# Designing a nanobody against an AraC-type protein

The target is an AraC-type DNA-binding domain-containing protein from Bacillota.

Target sequence: MWDYFKPELTKRLSELSVDDSTSARVRSILTELLPSGEFTIDDVAKKLGYSKRTLQRKLSSENSTFQKQLNSTREVLALNYLQNTDMTTSDIAYLLGYQEFNSFLRAFSIWKGMSISEYREKMNK

Starting nanobody, numbered sequentially along the chain: EVQLVESGGGLVQTGDSLRLSCAASGSLSDANWTAWFRQAPGKQRELVARVTRSGSIDYADFAKVRFTISRDTAKQTVYLQMSSLRPEDTAVYYCAVVRGLLIYWGQGTQVTVSS

Backbone model:
């Protein structure tokens, strides 16, 4: 019997030590829901089996908000799309649910401390 | 891949109605969402309306009362019914579809609203 799954087993054990906080569960659900266009707090609460009020309370107890989790998830997905796809920056913005491209540009500058053009230039080296 | 063809644009008067159509070469029932965007001269492209796979609809504030998006999945077509048109609605209107985490665009159709 081959023992060639040792690295994969280590990876799976790492994944099982996933943070089980409400914040982490919200981010995980948002990675699925953001591209679907159905990513309101009500949409996420329903997926968790919570009311909106319960979700807000649980996030508050973790010193967070739904908006903070949404912004964090958008950042992770934006970087993933930039690294792993040929999508234009405007298409990334619309896929992440921004109605206007400039809103995405402002958010990206806050997340990375540089423009998205500068970020792409540095990554192509 | 999905090809999208818009039609129904043209020159109209303030207060007129107009219906835009977008024919898709693939199944719209499998799309994450289907939407209309618009781009006025010198402005950025902006969402007008979006319908998701489940049928949830989201409108931009300017479109909320005056425009209606609808989808006919049997015909693989999405529509934008525009009413009470104003000169500020003048733009190229684009159909968009998201499938497989990719966004597909049509060529656009011009809408011009004269005062």
């Amino acid at each position: 019997m081959w023992d060639y799954f040792k690295p994969e087993l280590t990876k799976r054990l790492s994944e099982l030590s996933v943070d089980d906080s409400t914040s982490a569960r919200v981010r995980s659900i948002l990675t699925e829901l953001l591209p679907s266009g159905e990513f309101t707090i009500d949409d996420v609460a329903k997926k968790l089996g919570y009311s909106k009020r319960t979700l807000q309370r649980k996030l508050s107890s973790e010193n967070s908000t739904f908006q903070k989790q949404l912004n964090s998830t958008r950042e992770v997905l934006a970087l993933n799309y930039l690294q792993n796809t040929d999508m234009t920056t405007s298409d990334i913005a619309y896929l992440l649910g921004y109605q206007e491209f400039n809103s995405f540009l402002r958010a990206f500058s806050i997340w990375k401390g540089m423009s998205i053009s500068e970020y792409r230039e540095k990554m192509n080296k | 891949e999905v090809q999208l063809v818009e039609s129904g644009g043209g020159l109209v008067q303030t207060g007129d109605s107009l219906r835009l159509s977008c024919a898709a070469s693939g199944s719209l029932s499998d799309a994450n969402w289907t939407a209309w965007f618009r781009q006025a001269p010198g402005k950025q492209r902006e969402l007008v309306a979006r319908v998701t796979r489940s049928g949830s609809i989201d409108y931009a504030d300017f479109a909320k009362v005056r425009f209606t998006i609808s989808r006919d999945t049997a015909k693989q077509t999405v529509y934008l019914q525009m009413s009470s048109l104003r000169p500020e609605d003048t733009a190229v209107y684009y159909c968009a579809v998201v499938r497989g985490l990719l966004i597909y665009w049509g060529q656009g159709t011009q809408v011009t609203v004269s005062s």

All structures and binding outcomes here are computed, not measured.

## Round 1

What happens when the binder's CDR1 receives Trp33Ser?

Prediction: The variant ranks far worse, and no reliable binding pose emerges. Trp33 only grazes the target's Pro35, Ser36, Gly37 and Tyr94, so contacts alone do not explain the damage. Its large ring may support the binder's own loops.

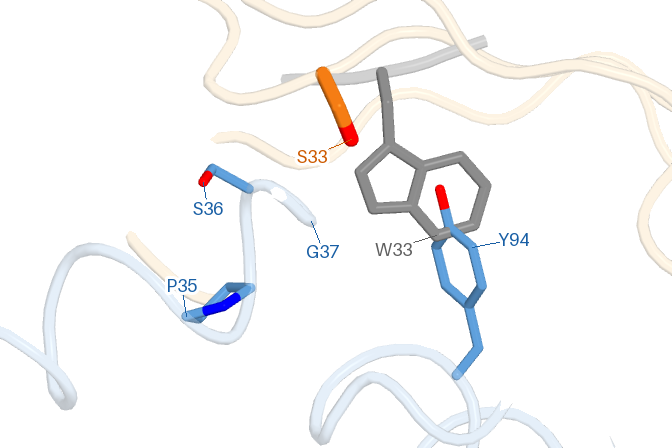
Trp33Ser near target Pro35, Ser36, Gly37 and Tyr94, with the old side chain gray, the new one orange and target residues blue. These views use one predicted model apiece and draw its polar contacts as dashes; a bond that most other predictions lack is treated as absent in the text.

## Round 2

How does an aromatic replacement, Trp33Phe, fare?

Prediction: It too is strongly disfavored by the calculation, again without a dependable pose. Aromatic character is evidently not enough, which suggests that tryptophan's size, shape or ring NH matters.

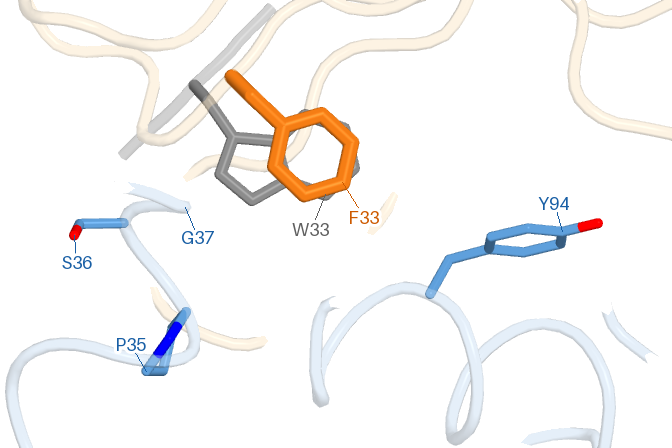
Trp33Phe with target Pro35, Ser36, Gly37 and Tyr94.

## Round 3

What is the effect of Val98Glu in CDR3?

Prediction: The design is far less likely to bind, by the model. Val98 rests against the target's Leu95, whereas the glutamate variant cannot be placed with confidence. A longer, charged side chain probably suits this nonpolar spot poorly.

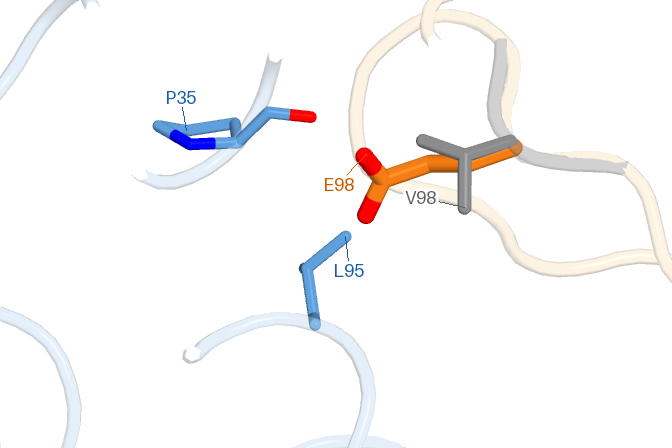
Val98Glu laid onto the earlier pose, with target Pro35 and Leu95.

## Round 4

What follows from combining Ser56Thr in CDR2 with Leu101Gly in CDR3?

Prediction: The pair underperforms in silico. Thr56 hydrogen-bonds to the target's Glu38, which serine simply lay against. Leu101 brushes target Tyr81, Met87 and Leu95, and glycine loses the Met87 contact.

The pose also shifts: binder Asn32 loses its hydrogen bond to the target's Pro35 backbone, while binder Gln44 and Thr52 stop packing against target Asn102 and Gly37, respectively. Glycine may loosen CDR3, but neither change is tested alone.

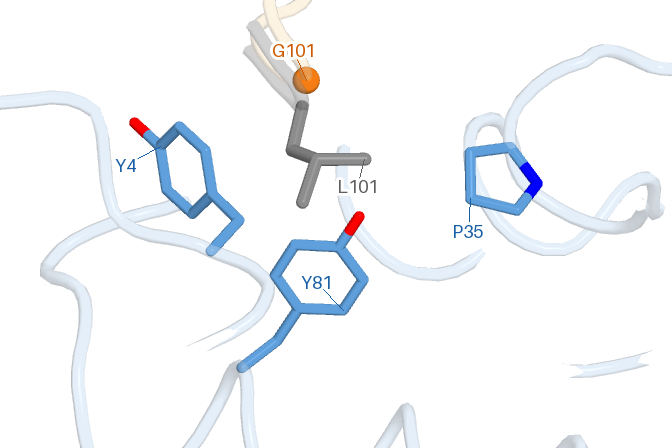
Leu101Gly with target Tyr4, Pro35 and Tyr81.

## Round 5

How does Gly100Asn in CDR3 affect the design?

Prediction: The change is predicted to be neutral and is not kept. Neither residue makes lasting contact with the target. Binder Asn32 again loses its bond to the Pro35 backbone, so that bond appears dispensable.

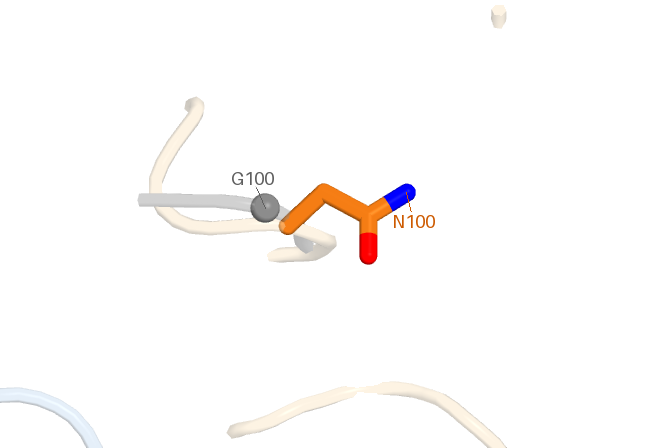
Gly100Asn, with no target residue close enough to draw.

## Round 6

What does Ser54Arg do in CDR2?

Prediction: It ranks about the same, so serine stays. Ser54 hydrogen-bonds to the target's Glu38. Arginine instead lies against Glu38 and brings its positive charge near target Lys46. Attraction to one may be offset by repulsion from the other.

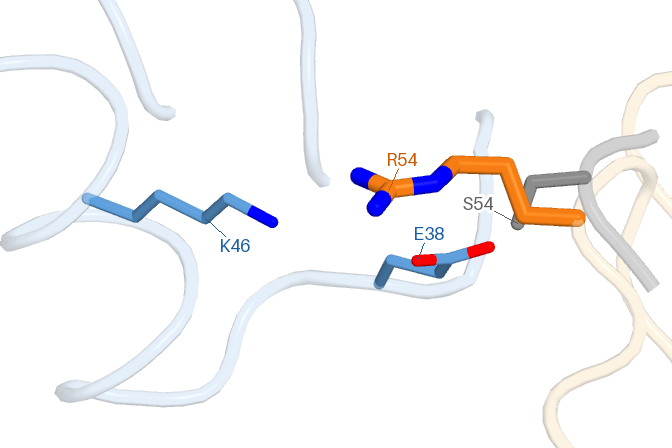
Ser54Arg with target Glu38 and Lys46.

## Round 7

How does the design respond to Ile103Tyr in CDR3?

Prediction: The calculation strongly disfavors it and finds no trustworthy pose. Ile103 sits against Asp91 on a target helix, where a bulky, rigid ring may not fit.

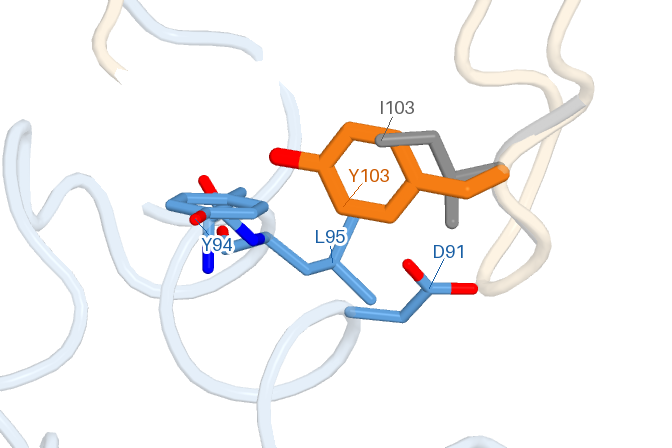
Ile103Tyr laid onto the earlier pose, with target Asp91, Tyr94 and Leu95.

## Round 8

What comes of Asp58Leu in CDR2?

Prediction: The variant outperforms the starting design in silico and becomes the best design so far. Asp58 has no persistent target contact, while leucine lightly touches the target's Gln99. Elsewhere, binder Leu101 now packs against target Trp2. Removing a negative charge may help near a surface carrying Glu38 and Glu100, though the contacts do not establish this.

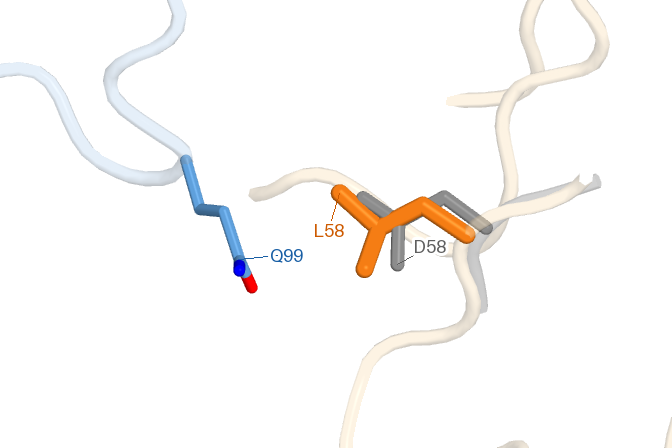
Asp58Leu with target Gln99.

## Round 9

With Leu58 in place, what does Thr34Ser in CDR1 do?

Prediction: The ranking is essentially unchanged, and threonine stays. Neither residue engages the target steadily, so losing a methyl group plausibly matters little.

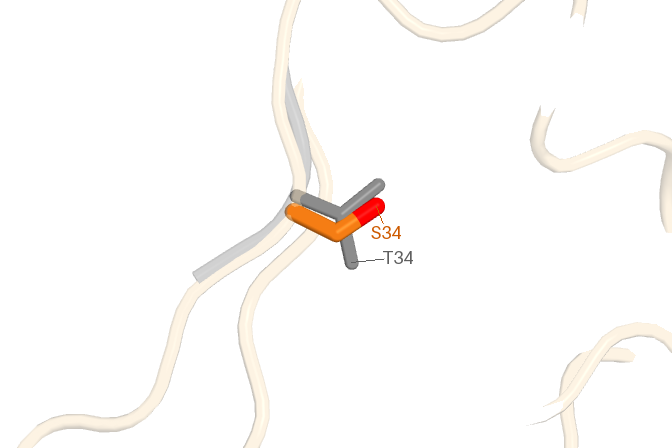
Thr34Ser, with no target residue within drawing range.

## Round 10

What about Ser29Ala, also in CDR1?

Prediction: The calculation has no real preference, and serine is retained. The position makes no sustained target contact before or after, so its hydroxyl seems unimportant here.

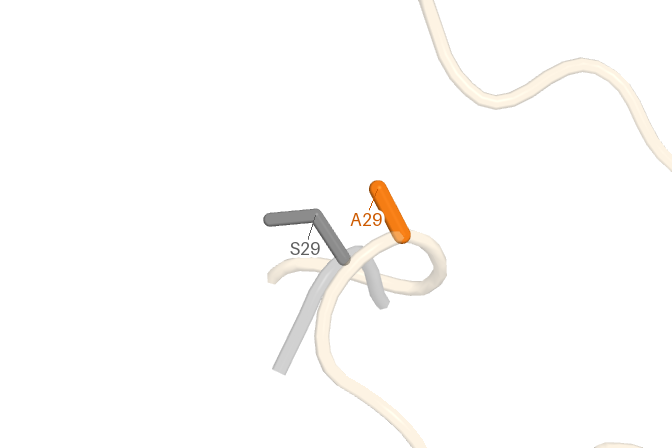
Ser29Ala, with no target residue near enough to show.

## Round 11

How do Leu58Pro in CDR2 and Leu101Ala in CDR3 fare together?

Prediction: They are predicted to be strongly deleterious. Proline gives up the light contact with target Gln99. Leu101 packs against target Trp2 and Pro35, whereas alanine only skims Tyr81, Met87 and Leu95.

Binder Trp33 gains packing with target Ser36, but binder Asn32 and Arg50 lose their hydrogen bonds to the backbones of target Pro35 and Gly37, respectively. Proline could distort CDR2 and alanine could leave a gap; their effects cannot be separated.

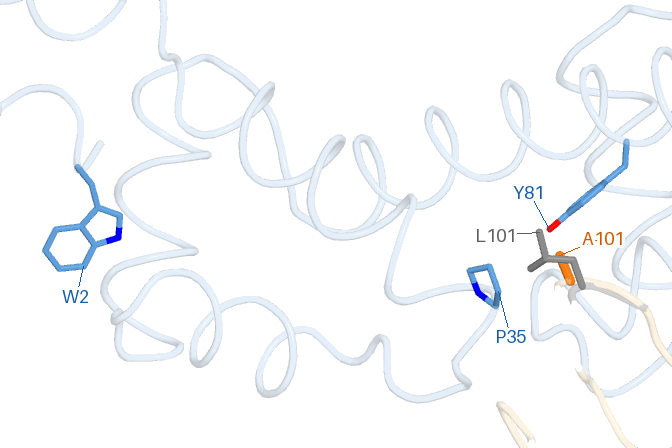
Leu101Ala with target Trp2, Pro35 and Tyr81.

## Round 12

What results from pairing Val98Ala with Ile103Leu in CDR3?

Prediction: This design ranks better and replaces the best design so far. Ala98 only grazes the target's Leu95, against which valine packed. Leu103 lies against target Asp91 and Tyr94, just as isoleucine does. The contacts show no obvious gain. The two nonpolar side chains may fit the helix more comfortably, but neither can be credited alone.

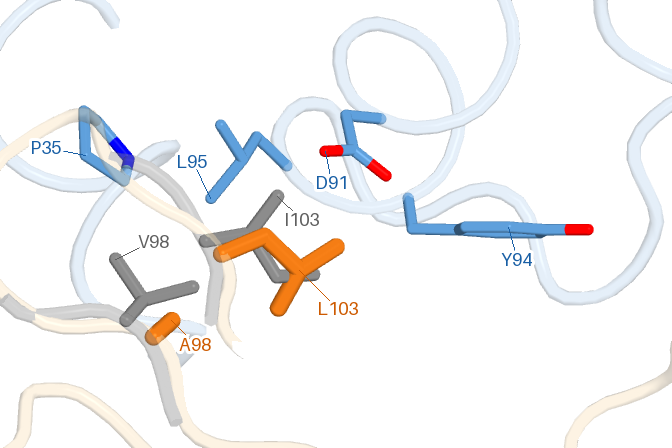
Val98Ala and Ile103Leu with target Pro35, Asp91, Tyr94 and Leu95.

## Round 13

Building on Leu58, Ala98 and Leu103, what does Leu102Arg in CDR3 do?

Prediction: The model finds this variant more likely to bind, making it the best design so far. Leu102 has no stable target contact, and arginine just reaches the target's Leu95. So faint a contact explains little. Arginine may suit an exposed position better, or complement the target's nearby negative charge.

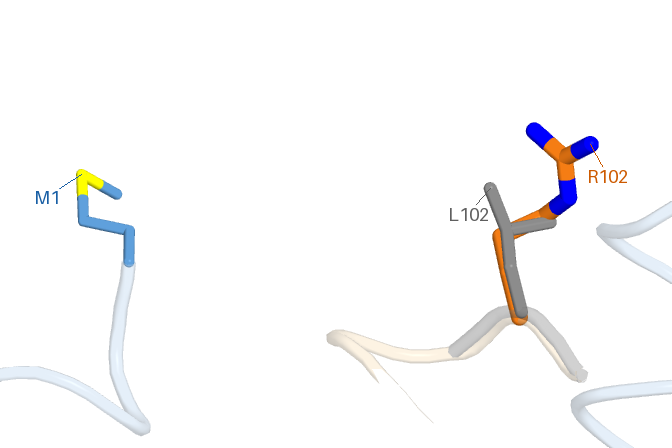
Leu102Arg with target Met1.

## Round 14

What happens with Arg50Asn in CDR2 plus Leu101Ser in CDR3?

Prediction: The combination is disfavored by the calculation. Arg50 hydrogen-bonds to the target's Gly37 backbone, while the shorter asparagine holds no contact. Leu101 packs against target Tyr81, but serine merely brushes Tyr81, Met87 and Leu95. Either loss could be responsible.

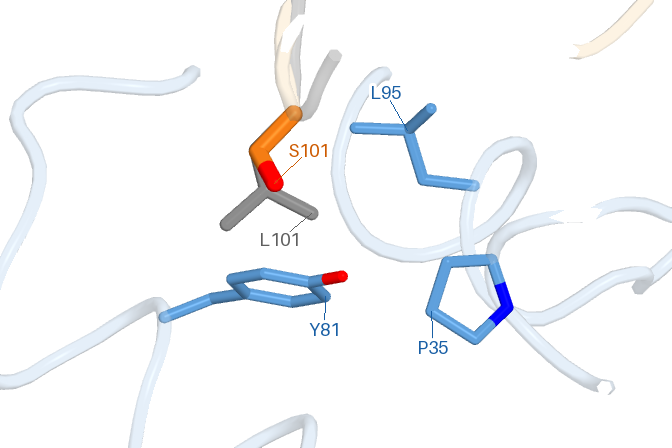
Leu101Ser with target Pro35, Tyr81 and Leu95.

## Round 15

How does Leu103Asn in CDR3 compare with the best design so far?

Prediction: It underperforms by a wide margin in silico. Leu103 now packs against target Asp91, Tyr94 and Leu95. Asparagine stays against Asp91 and hydrogen-bonds to its backbone, but loses the other contacts. Elsewhere, binder Trp33 gains packing with Tyr94, and binder Glu46 loses it with target Glu100. The new hydrogen bond apparently cannot replace nonpolar packing.

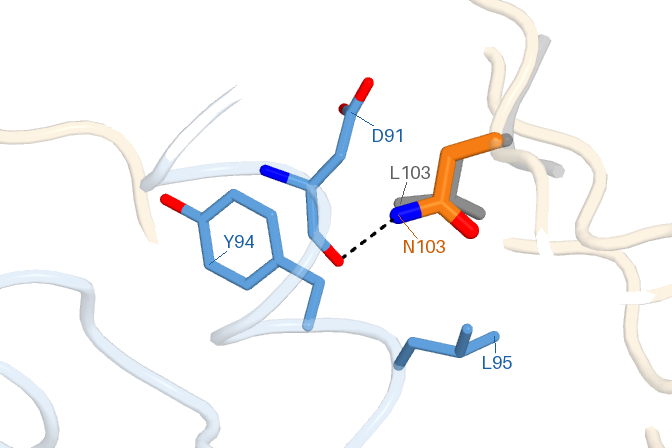
Leu103Asn with target Asp91, Tyr94 and Leu95.

## Round 16

What does Leu103Arg do at the same position?

Prediction: It ranks far worse and yields no convincing pose. Arginine might be expected to pair with the target's Asp91, but it replaces leucine's compact fit against Tyr94 and Leu95 with a long, charged chain. Together with the tyrosine and asparagine results, this suggests a site for a medium-sized aliphatic residue.

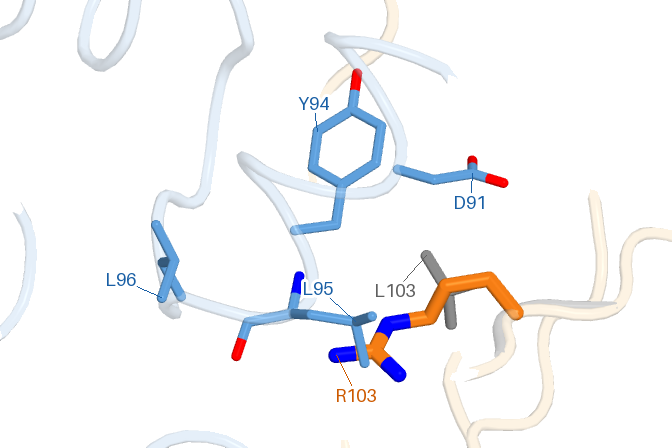
Leu103Arg laid onto the earlier pose, with target Asp91, Tyr94, Leu95 and Leu96.

## The resulting design

The overall best comes from round 13 and carries Asp58Leu, Val98Ala, Leu102Arg and Ile103Leu. It ranks far better than the start, and its interface is predicted with confidence.

Final sequence: EVQLVESGGGLVQTGDSLRLSCAASGSLSDANWTAWFRQAPGKQRELVARVTRSGSILYADFAKVRFTISRDTAKQTVYLQMSSLRPEDTAVYYCAVARGLRLYWGQGTQVTVSS

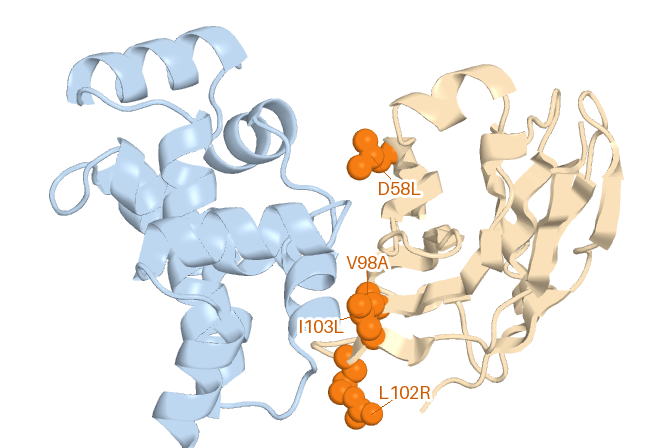
The final complex, with the target pale blue, the binder pale orange and side chains that differ from the start as orange spheres.

## What this target wants

The predictions favor nonpolar packing on the target helix bearing Asp91, Tyr94 and Leu95. Binder Leu103 covers these residues, Phe37 and Trp105 lie against Tyr94, and Trp105 hydrogen-bonds to Asp91. Leu101 rests on target Tyr81. Every variant that shrinks it ranks worse, though always alongside another change.

Polar contacts hold the neighboring regions. Binder Arg50 bonds to the target's Gly37 backbone, and the small hydroxyl residues Thr52 and Ser54 bond to Glu38. In the framework, Gln44 engages target Glu100, Phe101 and Asn102, while the backbones of Arg45 and Leu47 bond to target Tyr94 and Gln99, respectively. These framework contacts are modelled but not tested by any change.

The calculations also favor tryptophan at binder position 33, a small nonpolar residue at 98, leucine over aspartate at 58 and arginine over leucine at 102. They argue against serine or phenylalanine at 33, glutamate at 98, and bulky, polar or charged residues at 103.